Biochemist: Let's work through a three-helix minibinder aimed at the PID domain-containing protein from Culicidae, the mosquito family. I'll name each change, and you tell me how the predictions judge it.
Target sequence: MALRLRKDVQKASYYVWFLGAQEAKGLRGSRVLLPVIPRLIERSKEHEPLKVTLQISHKGLKIIQGSAKHFIPHGAITCSVQTEDIVACILLLYNPATKCPLHVHAYRCDSEATAQALHEQLQILINRAENQKRFAELETRACEPGQIKPRDEIC
Starting binder sequence: QEESVEELEERAERVFERFRELGISEEDIRFYYVLHYLKEGLSNPEFREVGAEAIDYLEDELEELEQ

The predicted pose of the binder on its target:
Amino acid sequence: MALRLRKDVQKASYYVWFLGAQEAKGLRGSRVLLPVIPRLIERSKEHEPLKVTLQISHKGLKIIQGSAKHFIPHGAITCSVQTEDIVACILLLYNPATKCPLHVHAYRCDSEATAQALHEQLQILINRAENQKRFAELETRACEPGQIKPRDEIC
Amino acid sequence: QEESVEELEERAERVFERFRELGISEEDIRFYYVLHYLKEGLSNPEFREVGAEAIDYLEDELEELEQ
């Protein structure tokens, strides 16, 4: 008999449109992500969105844009949501100009089915026990770095 | 299991050395977010673990390149 211990992501490539990035106002929660999506859609109408390839593996998310390659470790993807053919996620990704450690990325897929598949793979990474534990620890410390004193002090 | 900043720094130095043996400079390794996670992981405890994960990724890339 074979032992199946854990579900993990299946390596897959997703050909999508990058709608843009914006600073996130919190580590997790659909309330952080959902308001940002309409803003990124509107901004994407000002110029042609970039075509990118997303590759998800057990190590994280690779983003390929022409010859440029970006890698986001699995523990840096804190949240994802799907709305129609769009997937958005929160990344632990520091911008030294703003000193904000969190950003939203949004991607338009070629279909709702593709968006669902991408979102489900991201959810596997996000829901890993070690990641959930670390995200909870980071929320306990959220009043110190980048988003100091969340609700009582505006960033 | 927590990796110390000194252990992470040592791993990072070895990774850059291995890239140099292949003729790949730090400028070429500047895969944008990967280098960011390394630098933040060395200086910011909140990024220590994701910095280590970025180094894990680079080590895997090196193994493929070194074959």
How does the starting design sit?

Structural biologist: Helices 2 and 3 do the modelled work. On helix 2, Y33 and Y37 lie against a greasy strip of the target, including I72, P73, L92 and L93, while H36 and E40 sit by the target's Y94. On helix 3, V50 and E53 meet the target around P73, H74 and G75. Further along, Y57 and D60 reach the target's K62 and K59, and E49 pairs with its R134. So the site mixes an oily strip with a positively charged rim. One caution covers everything we say: the structures and the verdicts on binding are all computed, and no experiment stands behind them.

Biochemist: Then that design is our first reference. Could you advise me whether V34Y+Y57L weakens or strengthens the binder's predicted grip? One change is on helix 2, the other on helix 3.

Structural biologist: It weakens it, by prediction. In the reference, V34 rests on the target's F71, and Y57 covers F71 and K62 while also hydrogen bonding to K62. The mutant gets no reliable placement, so its new contacts can't be read. Leucine can't make tyrosine's hydrogen bond, which may contribute, but the pair doesn't tell us which change does the harm. The reference stays.

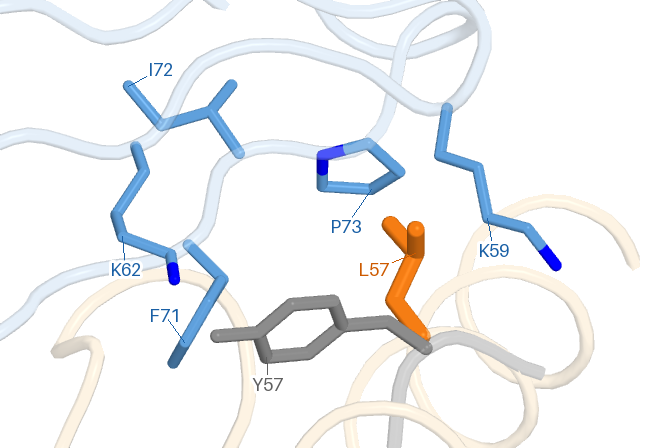
Close-up of Y57L, with the old side chain in gray, the new one in orange and target residues including K62 and F71 in blue. In every panel, a dashed line is a polar contact in that particular model; some don't hold up in repeat predictions, and the text doesn't count them.

Biochemist: True or false: the E49S mutant is predicted to bind the target less tightly than the reference does. This swaps an acid on helix 3 for a small polar residue.

Structural biologist: False; predicted binding is roughly equal. E49 forms a salt bridge with the target's R134 and lies against it. S49 gives up the charge but still hydrogen bonds to R134. Keeping a polar partner for that arginine may be enough here. With no gain to carry forward, the reference is unchanged.

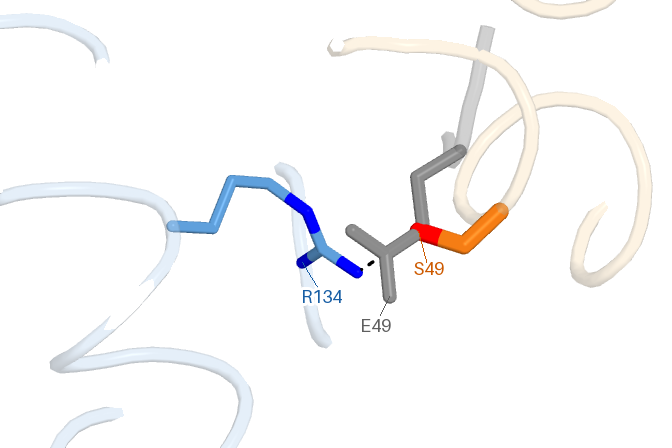
Close-up of E49S, with the target's R134.

Biochemist: Verdict on Y57S, which changes that helix 3 tyrosine by itself?

Structural biologist: Detrimental, and by a large margin in the predictions. Y57 gives the reference a ring over the target's K62 and F71 plus a hydrogen bond to K62. With serine the model finds no dependable pose. Serine keeps a hydroxyl but has no ring and is much shorter, so the likely loss is reach and surface. Because this change stands alone, it is good evidence that Y57 matters. We keep the reference.

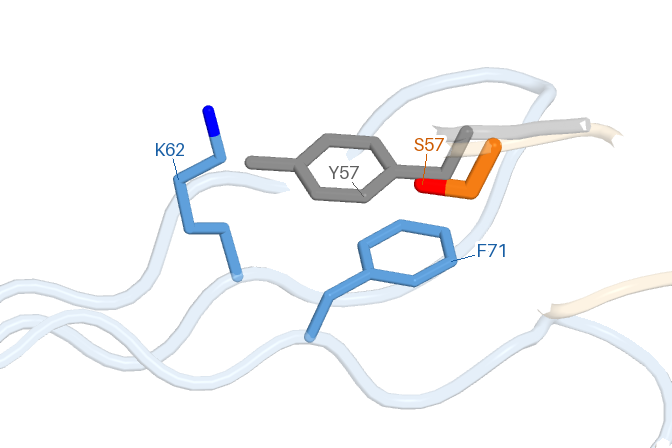
Close-up of Y57S, with the target's K62 and F71.

Biochemist: What is the net effect on predicted binding when the reference is altered to give H36Y+E53F? That puts an aromatic residue on each of the two contacting helices.

Structural biologist: A net loss in predicted binding. H36 had hydrogen bonded through its side chain to the backbone of the target's Y94. E53 had done the same to the backbone of G75, with another hydrogen bond to H74. The mutant has no trustworthy pose. Phenylalanine can't form side-chain hydrogen bonds, so E53F probably costs something, though H36Y may share the blame. The reference holds.

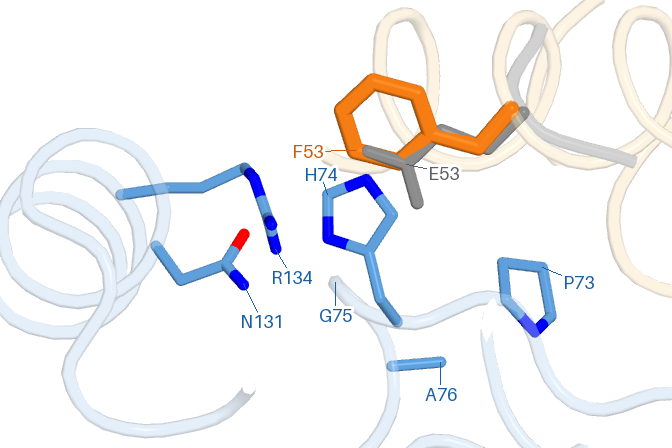
Close-up of E53F, with target residues including P73, H74 and G75.

Biochemist: Does V50L+Y57E weaken or strengthen the predicted grip? Both positions are on helix 3, and the second change places an acid near the target's lysines.

Structural biologist: It weakens it, according to the predictions. V50 nestles among the target's P73, G75, A76 and L92, and Y57 covers K62 and F71. Neither new side chain can be placed with confidence. A glutamate could in principle attract K62, but it has no ring to lay over F71, which may be why charge doesn't rescue the pair. The effect of V50L can't be separated out. The reference is still the starting design.

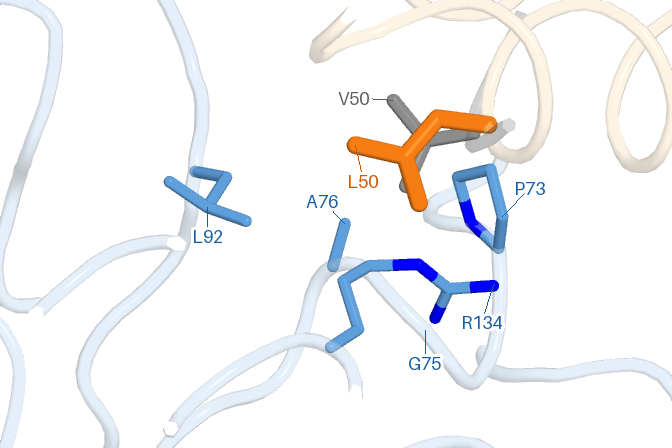
Close-up of V50L, with target residues including P73, G75, A76 and L92.

Biochemist: True or false: the V50I mutant is predicted to bind less tightly than the reference. It adds just one carbon to the side chain.

Structural biologist: False; the two are predicted to bind about equally. I50 stays against the target's P73, G75 and A76, but trades L92 for R134. Nearby, the binder's E46 gains a salt bridge with the target's R141, while E49 no longer lies against R134. The modest reshuffle fits a small change in size, with gains and losses seeming to offset each other. V50 remains in the reference.

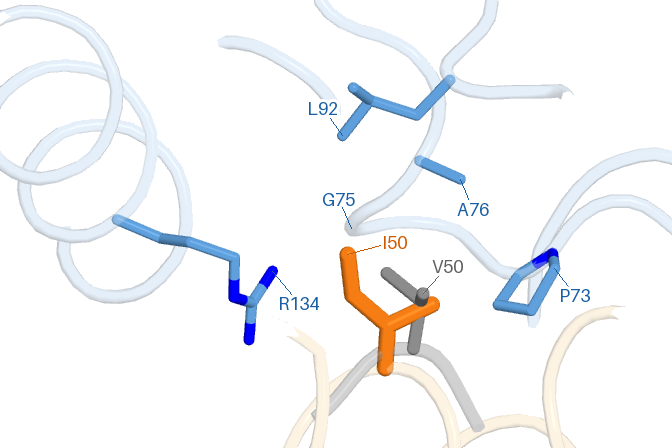
Close-up of V50I, with target residues including P73, G75, L92 and R134.

Biochemist: Verdict on E46P+E53R, which removes two acids from helix 3?

Structural biologist: Detrimental, as predicted. E46 had rested on the target's L138, and E53 had held H74 and the backbone of G75. No confident arrangement emerges for the mutant. Proline often disturbs a helix, and arginine brings positive charge to a site already rich in it, so either change could plausibly hurt. The pair can't say which does. The reference stands.

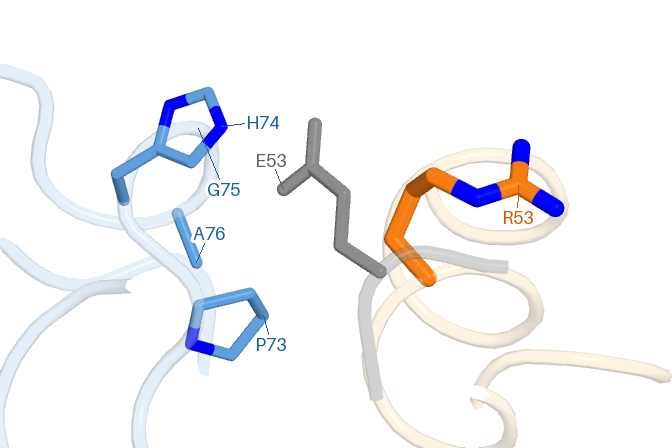
Close-up of E53R, with target residues including P73, H74 and G75.

Biochemist: What is the net effect on predicted binding of making Y37K+E40A on helix 2?

Structural biologist: A net loss, in the model's view. Y37 is a centerpiece of the reference: it covers the target's I72, P73, A76, L92 and L93, and its side chain hydrogen bonds to the backbone of L92. E40 touches Y94. The mutant's pose is unreliable. A charged lysine suits an oily patch poorly, which is the likelier problem, but E40A hasn't been tested apart from it. The reference carries on.

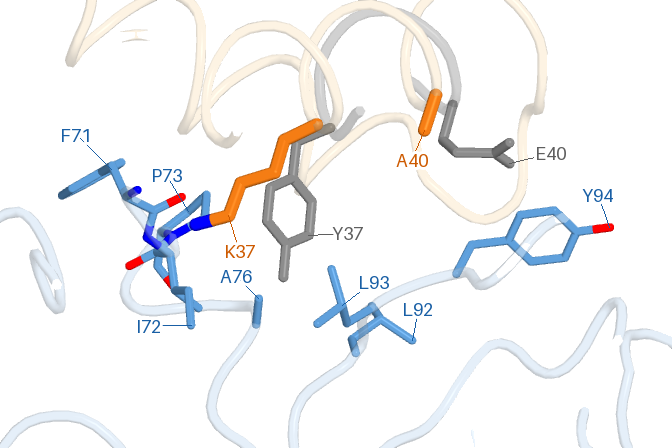
Close-up of Y37K and E40A, the mutant laid onto the earlier design's pose, with target residues including P73, L92 and Y94.

Biochemist: And Y37L alone, which keeps that position oily: does it weaken or strengthen the predicted grip?

Structural biologist: It weakens it, and the predicted drop is large. Leucine is greasy enough for the strip around the target's I72, P73 and L92, yet the mutant has no dependable pose. What leucine lacks is the ring and the hydroxyl, and so the hydrogen bond to the backbone of L92. The inference is that oiliness alone doesn't satisfy this spot. Y37 stays in the reference.

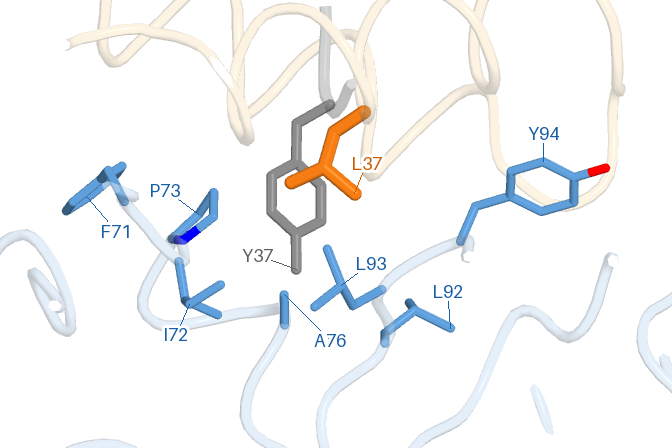
Close-up of Y37L, with target residues including I72, P73, L92 and L93.

Biochemist: True or false: the E53Q mutant is predicted to bind less tightly than the reference. The shape is nearly the same, but the negative charge is gone.

Structural biologist: False; it is predicted to bind more tightly. Q53 still lies against the target's P73 and H74 and hydrogen bonds to the backbone of G75, though the bond to H74 is missing. Elsewhere, the backbone of P45 gains a hydrogen bond to R134, and E46 gains a salt bridge with R141. That salt bridge also appeared with V50I, without a predicted gain, so it isn't a full explanation. Perhaps a neutral side chain simply suits this spot better. E53Q becomes the new reference.

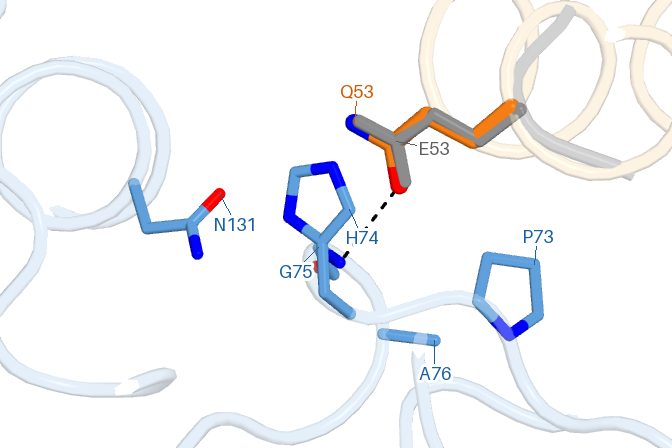
Close-up of E53Q, with target residues including P73, H74 and G75.

Biochemist: Verdict on Y37L+Q53K, made in that new reference?

Structural biologist: Detrimental, with a large predicted loss. The mutant gives up the tyrosine's contacts along the target's oily strip and the glutamine's hold on G75, and no firm pose replaces them. Y37L was just as damaging by itself in the earlier reference, so it could account for much of this. Whether Q53K adds harm is unknown. The E53Q design remains the reference.

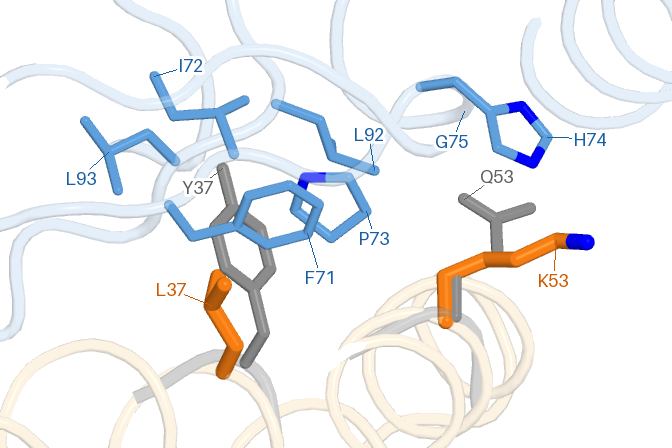
Close-up of Y37L and Q53K, the mutant laid onto the earlier design's pose, with target residues including I72, P73, G75 and L92.

Biochemist: What is the net effect on predicted binding when the reference becomes V50E+Y57W?

Structural biologist: A net loss, and a large one by prediction. V50 sits against the target's P73, G75, A76 and L92, where a charged glutamate is a poor match. Tryptophan keeps an aromatic ring at position 57 but is bulkier and lacks tyrosine's hydroxyl. The model can't place the mutant reliably, and the two effects can't be divided. The reference is unchanged.

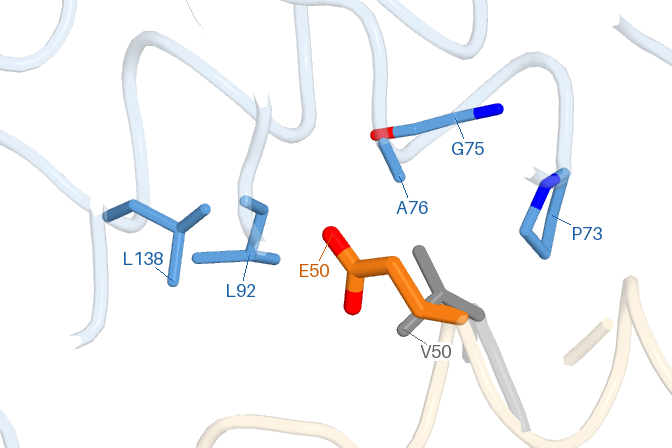
Close-up of V50E, the mutant laid onto the earlier design's pose, with target residues including P73, G75, A76 and L92.

Biochemist: Does F31I+V50I weaken or strengthen the predicted grip? F31 is on helix 2, and we have met V50I before.

Structural biologist: It weakens it, the predictions say. F31 lies against the target's K69, and V50 against the P73 to A76 stretch and L92. Neither replacement gets a confident pose. Since V50I was neutral by itself in the starting design, suspicion leans toward losing the aromatic ring at position 31, but the reference has changed since then, so that is only a lean. We keep the E53Q design.

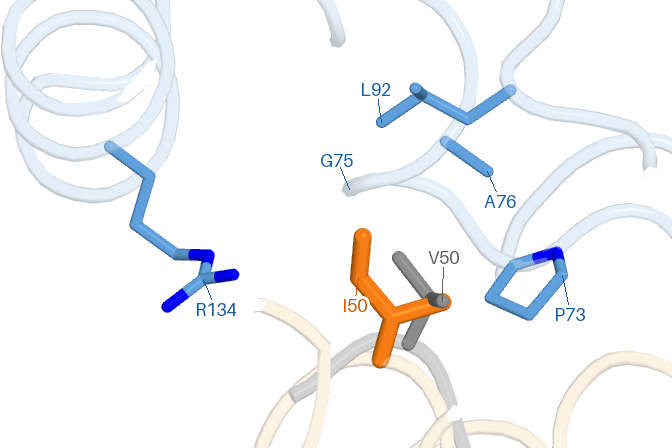
Close-up of V50I, with target residues including P73, G75, A76 and L92.

Biochemist: True or false: the V5A+I29S mutant is predicted to bind less tightly than the reference. V5 is on helix 1 and I29 on helix 2, and neither steadily touches the target.

Structural biologist: False; it is predicted to bind much more tightly. The pose shifts. S29 now touches the target's A68, and its side chain hydrogen bonds to the backbone of K69, while D56 comes to rest on K59. There are costs: H36 and E40 lose their contacts with Y94, and R30 ends up near K69, a like charge. A5 still touches nothing. Serine's small, polar side chain offers a plausible reason, but V5A was never tested separately. Both changes join E53Q in the reference.

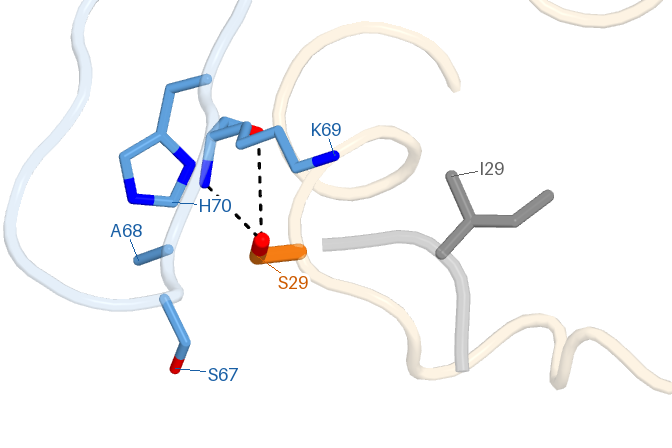
Close-up of I29S, the old binder laid onto the new pose, with the target's S67, A68, K69 and H70.

Biochemist: Verdict on F47M+V50I, both on helix 3?

Structural biologist: Beneficial, as predicted. In the shifted pose, F47 touches the target's L92 and V50 touches only G75. M47 loses its steady contact, whereas I50 reaches P73, G75 and R134. The larger isoleucine may fill the space better in this pose, although V50I was neutral alone in the starting design, and the credit here belongs to the pair. Both changes go into the reference.

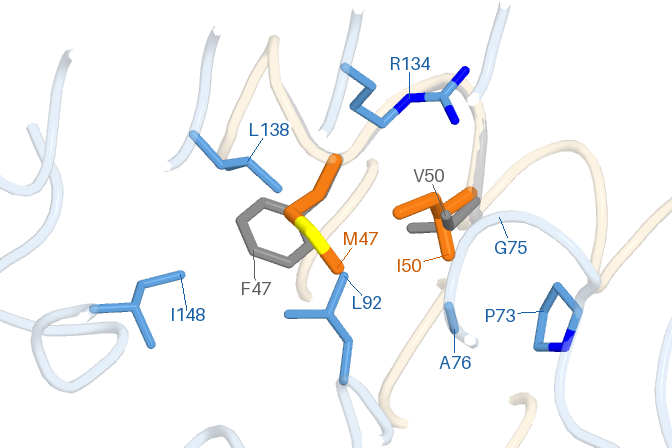
Close-up of V50I and F47M, with target residues including P73, G75, L92 and R134.

Biochemist: What is the net effect on predicted binding of R30G+F31I? It takes away a positive charge that sits close to the target's K69.

Structural biologist: A net loss in predicted binding. Removing the like charge might sound helpful, but R30 also shares a backbone-to-backbone hydrogen bond with K69, and that goes. G30 and I31 make only faint contact. S29 loses its hold on A68 and K69, and Y32 comes off H70, although H36 regains its bond to the backbone of Y94. Glycine's flexibility may loosen this stretch of helix, but F31I is a possible culprit too. The reference stays put.

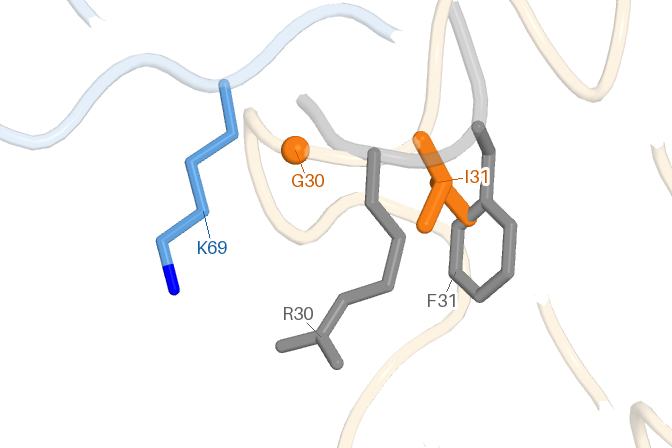
Close-up of R30G and F31I, with the target's K69.

Biochemist: Does E2I+L42I weaken or strengthen the predicted grip? One is in the loop before helix 1, the other on helix 2.

Structural biologist: Neither; the predicted grip is essentially unchanged. None of these side chains, old or new, steadily touches the target, which fits the flat result. The reference keeps E2 and L42.

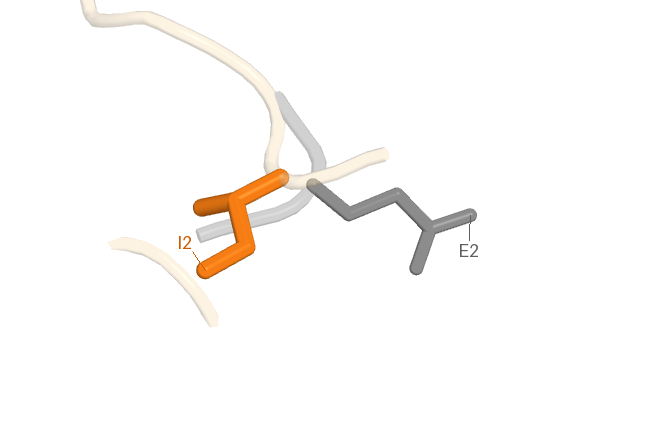
Close-up of E2I, where no target residue is close enough to be drawn.

Biochemist: True or false: the S29Y+E40D mutant is predicted to bind less tightly than the reference.

Structural biologist: True, it is predicted to bind less tightly. Y29 still touches the target's A68, but its hydrogen bond moves from the backbone of K69 to that of S67. R30 loses its backbone bond with K69, and D56 leaves K59. There are gains as well: D40 forms a salt bridge with R141, M47 touches L92, and Y32 and Y33 make new contacts near the target's tail. Tyrosine's bulk may disturb the fit that serine allows, but the pair leaves that open. The reference is kept.

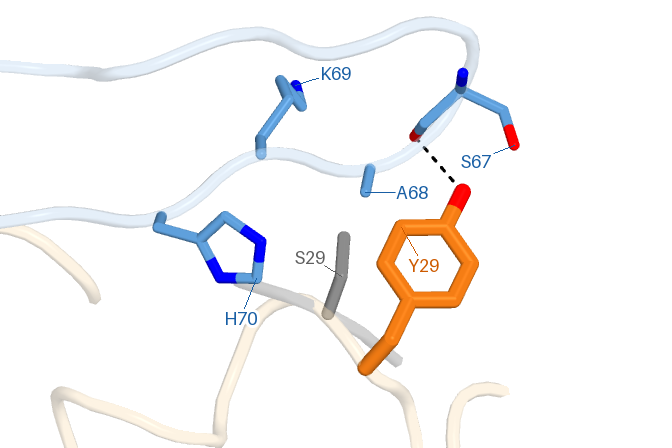
Close-up of S29Y, with the target's S67, A68, K69 and H70.

Biochemist: That was the last mutant. Where does the reference end up?

Structural biologist: With five changes from the start: V5A+I29S+F47M+V50I+E53Q. Its predicted binding is far better than the starting design's, and its modelled interface is confident.
Final binder sequence: QEESAEELEERAERVFERFRELGISEEDSRFYYVLHYLKEGLSNPEMREIGAQAIDYLEDELEELEQ

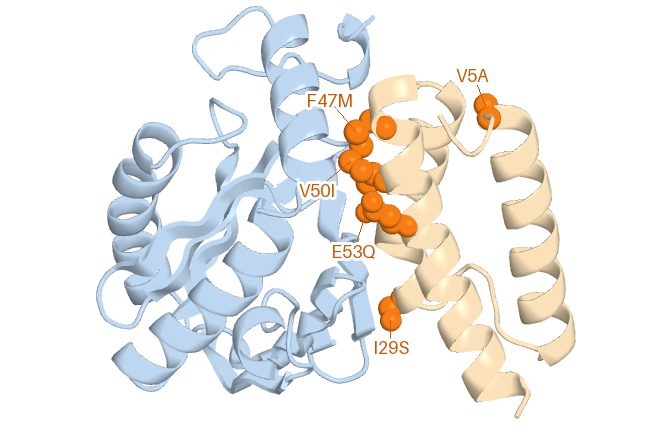
The whole final complex, with the target in pale blue, the binder in pale orange and the side chains that differ from the start as orange spheres.

Biochemist: So what does this target want from a binder?

Structural biologist: The predictions favor tyrosines at two anchor points. Y37 should cover the target's P73, A76 and L92 and hydrogen bond to the L92 backbone; leucine alone fails badly there. Y57 should lie over K62 and F71, and serine alone fails badly there. At position 53 they favor a neutral, polar glutamine that reaches H74 and the backbone of G75. The phenylalanine, arginine and lysine tried there all came in losing pairs, so the case against them is weaker.

Biochemist: And the remaining positions?

Structural biologist: Position 50 wants a compact, oily side chain against P73 and G75. Valine and isoleucine both serve, with isoleucine part of a winning pair; leucine and glutamate appear only in losing ones. Position 29 seems to want something small and polar beside A68 and K69, though its gain came together with V5A. Acids suit the positive rim: in the final model E46 pairs with R141, E49 with R134, D60 with K59 and E61 with K62. Not every one is essential, since E49S was neutral. What to avoid, on this evidence, is trading away the anchor tyrosines. Be wary, too, of putting charge into the oily strip or disturbing helix 2 around R30 and F31, where the warnings come from paired changes.